# A minibinder against an Actinomycetes MerR regulator

Target, a DNA-binding MerR transcriptional regulator: MTGVNELYSIGNVARRTCLSVSAIRFYADEGVVTPTGLTDGGFRRYDVHAIARLELVRTLRDLGAGLDDIRRVLAAETTLHDLAVTHLRLVEDRLRQFRARRAALRTSTGPGAASSSSTRTAGRHSGLPRRPACSC

Starting minibinder, 78 residues: MSRREIRRILRRELRRLRRLIRERGIDPDEIERAAFQLMELMQRAAGGSRPFTRAQVRKLAAALQRLVLAIVEEARRR

Folding the sequences together gives this model.
Amino acid sequence: MTGVNELYSIGNVARRTCLSVSAIRFYADEGVVTPTGLTDGGFRRYDVHAIARLELVRTLRDLGAGLDDIRRVLAAETTLHDLAVTHLRLVEDRLRQFRARRAALRTSTGPGAASSSSTRTAGRHSGLPRRPACSC
Amino acid sequence: MSRREIRRILRRELRRLRRLIRERGIDPDEIERAAFQLMELMQRAAGGSRPFTRAQVRKLAAALQRLVLAIVEEARRR
């Protein structure tokens, strides 16, 4: 049974992210990257997603980004995260099925789709194909 | 460094995750576009006036790859 939420100590996180413990604590206190949880003794713990966010923060800081810009980047990352999580539960198989069906429909109607227009086929196709390398 | 070159580096870093992303019912091209938009935001965040070196772009792309992996793994558990 895999650990459902592997959590890492702040010391382990510091080694993985190349941030000092004090920097990681600062980002937690400022709400930039909050800990995933606390131990019973109140020690901060971080999951792999939080570690990845901290690595991103470290990289941006090294490139000269200020705290406000880092917050902007993390806000945009939250949108990416929400995209993935929102599609998780009941939609995973259904979305995959719909994409397979839509792809099949697009293949069967691709040449005739409105974007290809029949006038393009009739008027401009006279010199084709110019022997693409792929048709060898 | 050009936008096309940055996109190529990012696509290469995310290539290993395309199957996992697809297994979640998400179009891998959507994730790549979102990751590229995030890369552009990071470019502006670092001042925008200094072009990123190839090494810097690779570091950012690697960080984004780990982020996407963490997100996809979190989505799988739910």

The site was a largely helical surface of the target. Binder helix 2 lay against target Leu56, Leu60, Leu63 and Val73, while helix 3 ran from target Leu63 past Glu55 and His49 to Leu80, His81 and Leu88. All structures and effects were computed, and none was measured in an experiment. Each mutant was made from, and compared with, the best binder so far, called the parent sequence.

## Helix 2 and the loop before it

In D27Y/L38N, the binder gave up Asp27, a loop residue with no stable contact, and Leu38, which rested on target Val73, Ala76 and Glu77. The pair was predicted to diminish binding sharply and was dropped. Tyr27 reached target Val91, Asn38 kept only target Ala76, and the binder shifted, parting its Glu74 from target His81. Asparagine may have been too short to cover the patch, though the tyrosine could also have driven the shift.

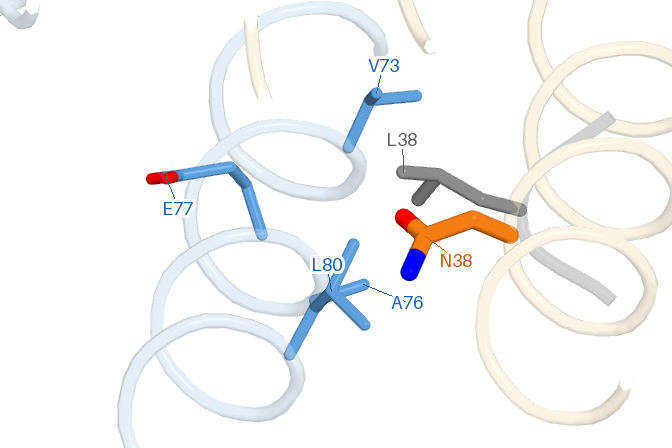
L38N beside target Val73, Ala76, Glu77 and Leu80, with the old side chain gray, the new one orange and target residues blue. These views use one predicted model apiece and draw its polar contacts as dashes; the text goes by what most predictions agree on, which may be fewer bonds.

The mutant I26M/L38Q changed the same leucine along with Ile26, which sat against target Ala84. Predicted binding hardly moved, and the parent sequence stayed. Met26 held the same contact, while Gln38 lay on target Ala76 and Glu77 and hydrogen-bonded to the backbone of Val73. Position 38 apparently accepted a polar side chain with enough reach.

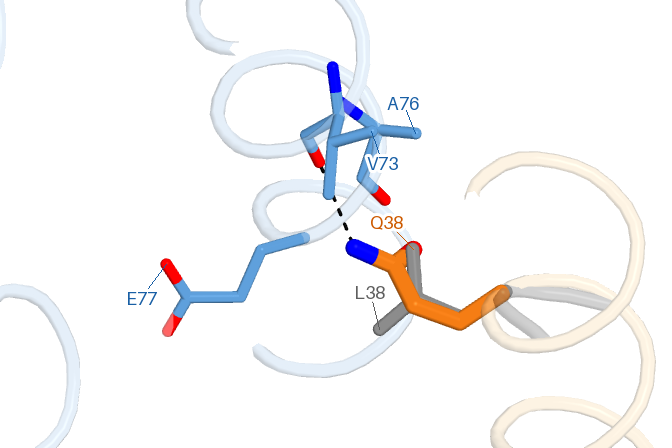
L38Q with target Val73, Ala76 and Glu77, the old binder overlaid on the new pose.

## Helix 3 and the C-terminus

A63L/R78W replaced Ala63, which grazed target Leu56 and Thr59, and the terminal Arg78, which grazed target Leu88. This mutant was expected to diminish binding and was set aside. Leu63 met target Glu55 and Thr59, and Trp78 covered target Val85 and Leu88. These added contacts did not explain the decline.

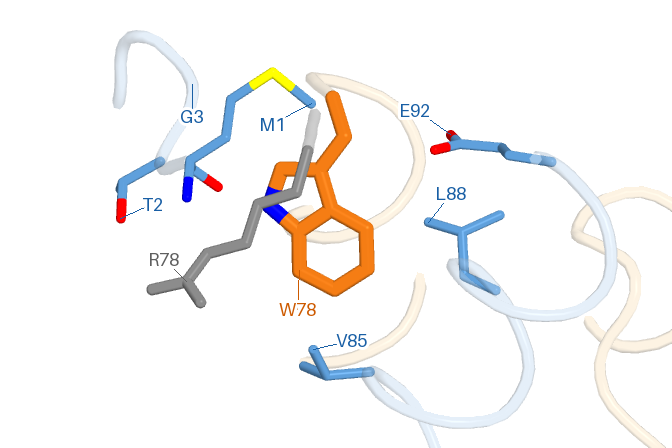
R78W among target residues including Val85, Leu88 and Glu92.

Before A34E/E74Q, binder Ala34 only brushed target Leu80, and binder Glu74 hydrogen-bonded to target His49 and His81. The replacements were predicted to boost binding, and both entered the parent sequence. Glu34 made light contact with target Leu80 and Leu83, while Gln74 traded the histidines for a hydrogen bond to target Asp47. Binder Glu73 also gained target Val4. A neutral amide that donates hydrogen bonds plausibly suited the nearby aspartate better than another acid did, although neither replacement was tested alone.

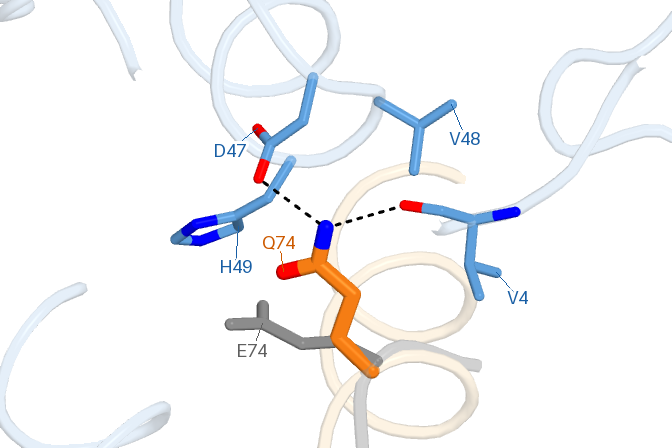
E74Q near target Val4, Asp47, Val48 and His49, the old binder overlaid on the new pose.

I71E/Q74E altered Ile71, nestled among target His49, Leu80 and His81, and Gln74, the partner of target Asp47. Computed binding diminished greatly, so neither was kept. In a shifted pose, Glu71 still touched target His81 but lay close to target Glu77, and Glu74 merely skimmed the histidines. Charge repulsion and lost hydrophobic packing probably added to the cost of removing the amide.

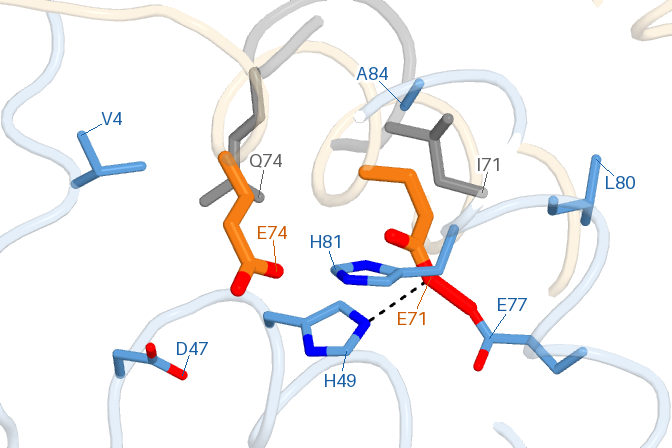
I71E/Q74E with target Asp47, His49, Glu77, Leu80 and His81.

## The target helix around Val73

R24A/L41E removed Arg24, a helix 1 residue without a lasting contact, and Leu41, which leaned on target Val73. The prediction was essentially unchanged, as was the parent sequence. Ala24 came just within reach of target Leu88, and Glu41 formed a salt bridge with target Arg72. That bridge may have offset the lost packing, which included binder Phe52 on target Leu63.

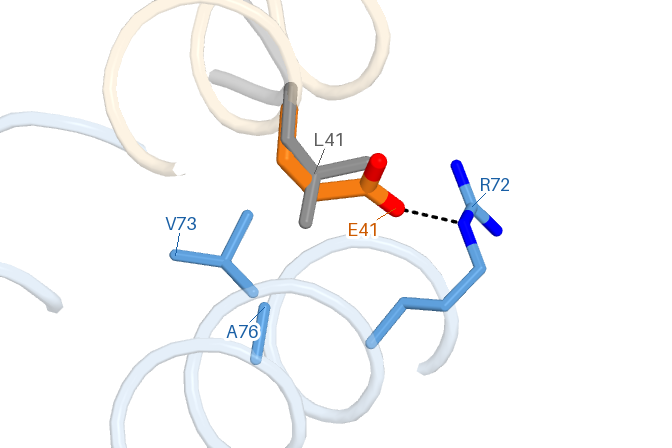
L41E next to target Arg72, Val73 and Ala76.

L38I/I71A changed Leu38, on target Val73, Ala76 and Glu77, and Ile71, on target His49, Leu80 and His81. It was predicted to diminish binding and was not carried forward. Ile38 exchanged target Val73 for Leu80, Ala71 retained only target His81, and binder Gln74 lost its bond to target Asp47. Alanine likely underfilled its site, though the altered branching at 38 may have contributed.

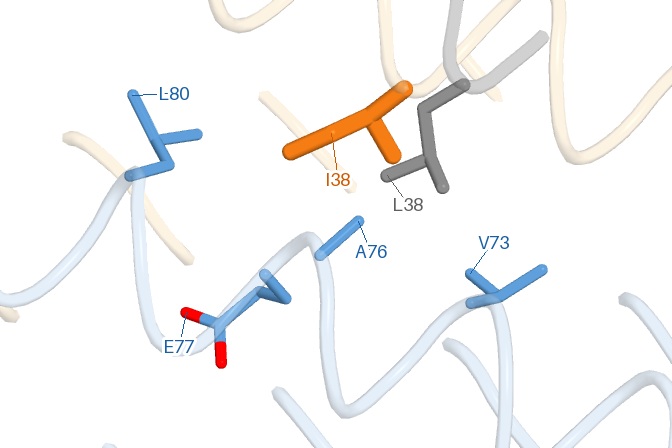
L38I against target Val73, Ala76, Glu77 and Leu80.

In E34W/L38I, the same leucine replacement accompanied one at Glu34, which lightly touched target Leu80 and Leu83. Modelled binding diminished, and the parent sequence stood. Trp34 spread over target Ala76, Glu77 and Leu80 and bonded to the Ala76 backbone, leaving Ile38 with only target Val73. Binder Ile26 and Glu30 lost target His87 and Leu83, respectively. The bulky ring seemed to gain its contacts at its neighbors' expense.

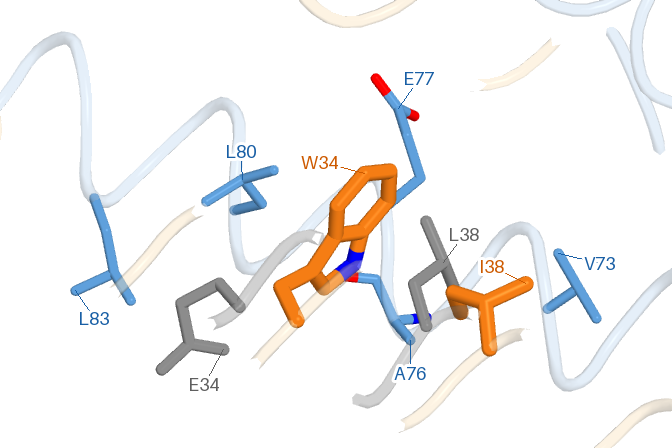
E34W/L38I with target Val73, Ala76, Glu77, Leu80 and Leu83.

## The target's leucine patch and the loop at the far end

L41Q/L60R exchanged binder Leu41, on target Val73, and binder Leu60, on target Thr59 and Leu63. Binding was predicted to diminish severely, and the mutant was discarded. No reliable pose emerged from which to read contacts. Since position 41 had tolerated glutamate, the likelier cause was a long, charged arginine facing a nonpolar surface.

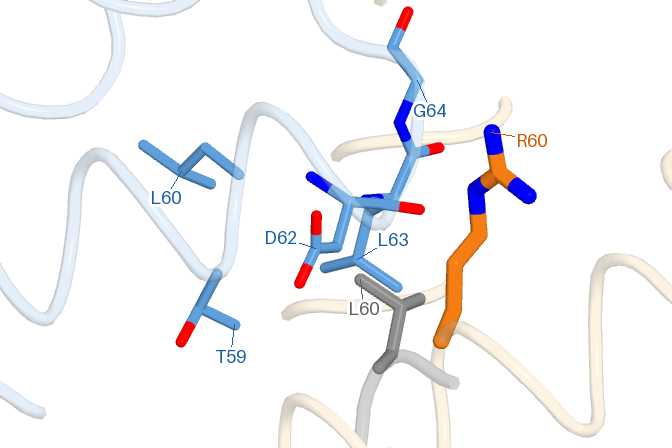
Binder replacement L60R near target Thr59, Leu60, Asp62 and Leu63.

E23H/I26M involved Glu23, which had no consistent partner, and Ile26, then touching target Ala84 and His87. The computed effect was neutral, and neither replacement was adopted. His23 found no partner either, and Met26 kept only target Ala84, suggesting that the contact with target His87 mattered little.

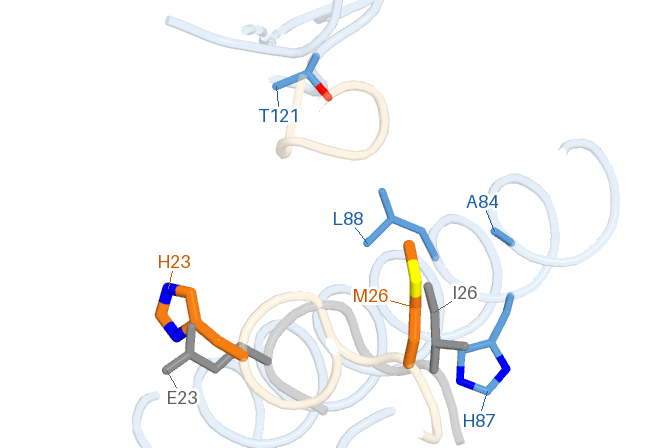
E23H/I26M with target Ala84, His87 and Leu88.

M42A/R77A trimmed Met42, which lay on target Leu56, Leu60 and Val73, and Arg77, in marginal contact with target Val4 and Asn5. This mutant was predicted to boost binding and became the parent sequence. Ala42 scarcely reached target Leu60 and Val73, and Ala77 made no stable contact. Binder Leu64 now met target Leu56, while binder Leu60 left target Leu63. Removing the methionine may have let helix 3 settle differently, but the contacts gave no clear explanation, and either replacement could have been responsible.

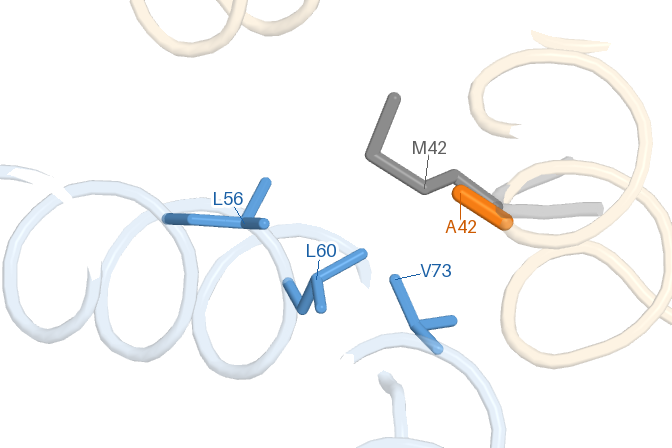
M42A facing target Leu56, Leu60 and Val73.

## The middle of helix 3

I26L/L67V altered Ile26, on target Ala84, and Leu67, on target Ala52, Arg53 and Glu77. Binding was expected to stay about level, so the parent sequence was retained. Leu26 added target His87 and Leu88, Val67 swapped target Arg53 for Leu56, and binder Ile31 lost target Leu80. Both positions appeared to accept other hydrophobic shapes.

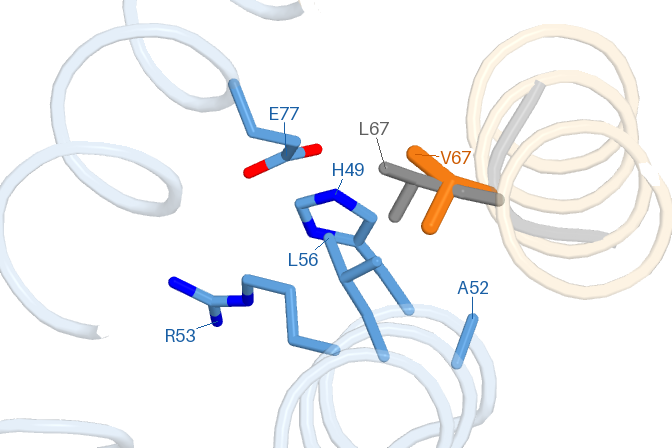
L67V among target His49, Ala52, Arg53, Leu56 and Glu77, the old binder overlaid on the new pose.

A46V/L67V paired that replacement of Leu67 with one at Ala46, which touched target Leu63 and Ala65. Again no real change was predicted, and neither was kept. Val46 additionally reached target Gly64, and Val67 repeated its earlier contacts. There seemed to be room at 46 for a slightly larger nonpolar group, with no evident benefit.

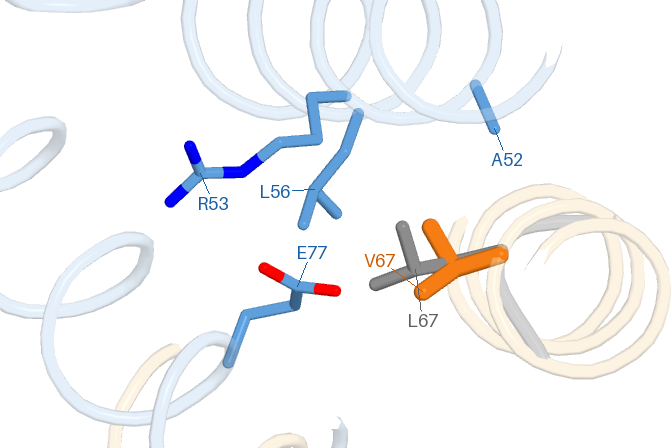
L67V with target Ala52, Arg53, Leu56 and Glu77, the old binder superimposed on the new pose.

## The C-terminal half of helix 2

A46E/Q74N replaced Ala46, beside target Leu63 and Ala65, and Gln74, hydrogen-bonded to target Asp47. Together they were predicted to diminish binding and were dropped. Glu46 made a backbone hydrogen bond to target Asp69 but lost the alanine's packing, and Asn74 only grazed target Val4, Asp47 and His49. The shorter amide probably could not span the gap, and an acid may have suited the nonpolar spot at 46 poorly.

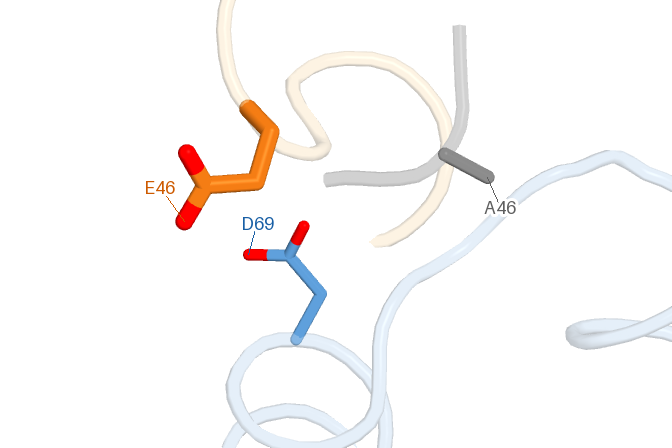
A46E beside target Asp69, the old binder overlaid on the new pose.

In L41E/L69E, acids replaced Leu41, by then resting on target Arg72 and Val73, and Leu69, which had no regular contact. Predicted binding held steady, and the parent sequence remained. Glu41 lay against the same residues, this time without a salt bridge, and Glu69 stayed off the interface. Glutamate's methylene groups presumably supplied enough packing at 41.

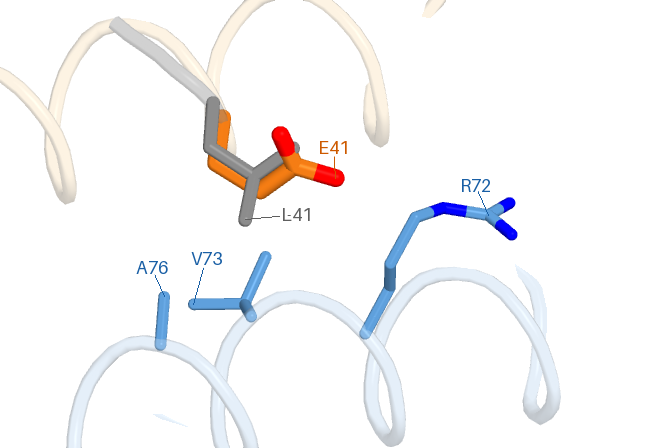
L41E with target Arg72, Val73 and Ala76.

A35L/A42R enlarged Ala35, in faint contact with target Leu80, and Ala42, in faint contact with target Leu60 and Val73. The mutant was predicted to diminish binding drastically and was rejected. It could not be placed on the target with confidence. An arginine among hydrophobic residues was a plausible cause, as was crowding by Leu35.

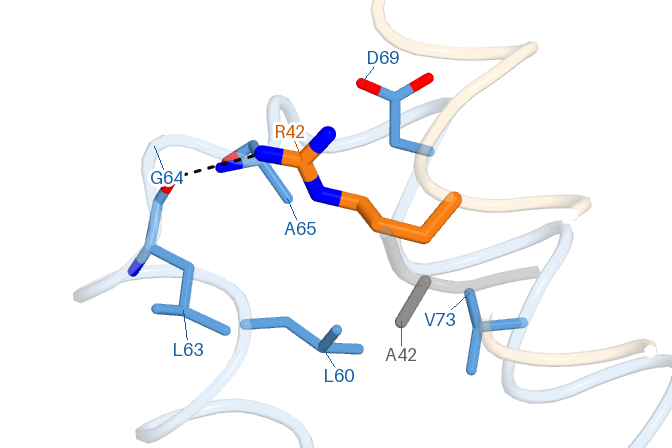
A42R amid target Leu60, Leu63, Ala65, Asp69 and Val73.

## The interface as a whole

The best design, A34E/M42A/E74Q/R77A, was predicted to boost binding over the start: MSRREIRRILRRELRRLRRLIRERGIDPDEIEREAFQLMELAQRAAGGSRPFTRAQVRKLAAALQRLVLAIVEQARAR

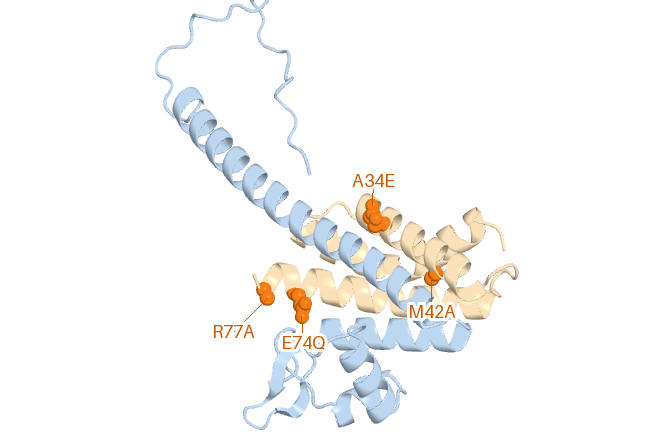
The final complex, with the target pale blue, the binder pale orange and the side chains that differ from the start as orange spheres.

The predictions favored a mostly hydrophobic face on helices 2 and 3. Binder Leu38 covered target Val73, Ala76 and Glu77, and binder Ile71 sat among target His49, Leu80 and His81. Binder Ala46, Phe52, Leu60 and Leu64 lined the target stretch from Leu56 to Ala65. Polar links bordered this face, joining binder Gln74 to target Asp47, binder Arg66 to target Glu55 and binder Glu30 to target His87, though positions 30 and 66 were never varied.

Because replacements came in pairs, the preferences at single binder positions remained inferences. The models favored leucine at 38, with glutamine tolerated, a substantial hydrophobic residue at 71, glutamine at 74, and small nonpolar residues at 42 and 46. Positions 26 and 67 accepted other hydrophobic side chains, and 41 accepted glutamate. The predictions argued against arginine at 42 or 60, an acid at 46 or 71, asparagine at 38 or 74, isoleucine at 38, and extra bulk at 34, 35, 63 or 78, even where it brought new contacts.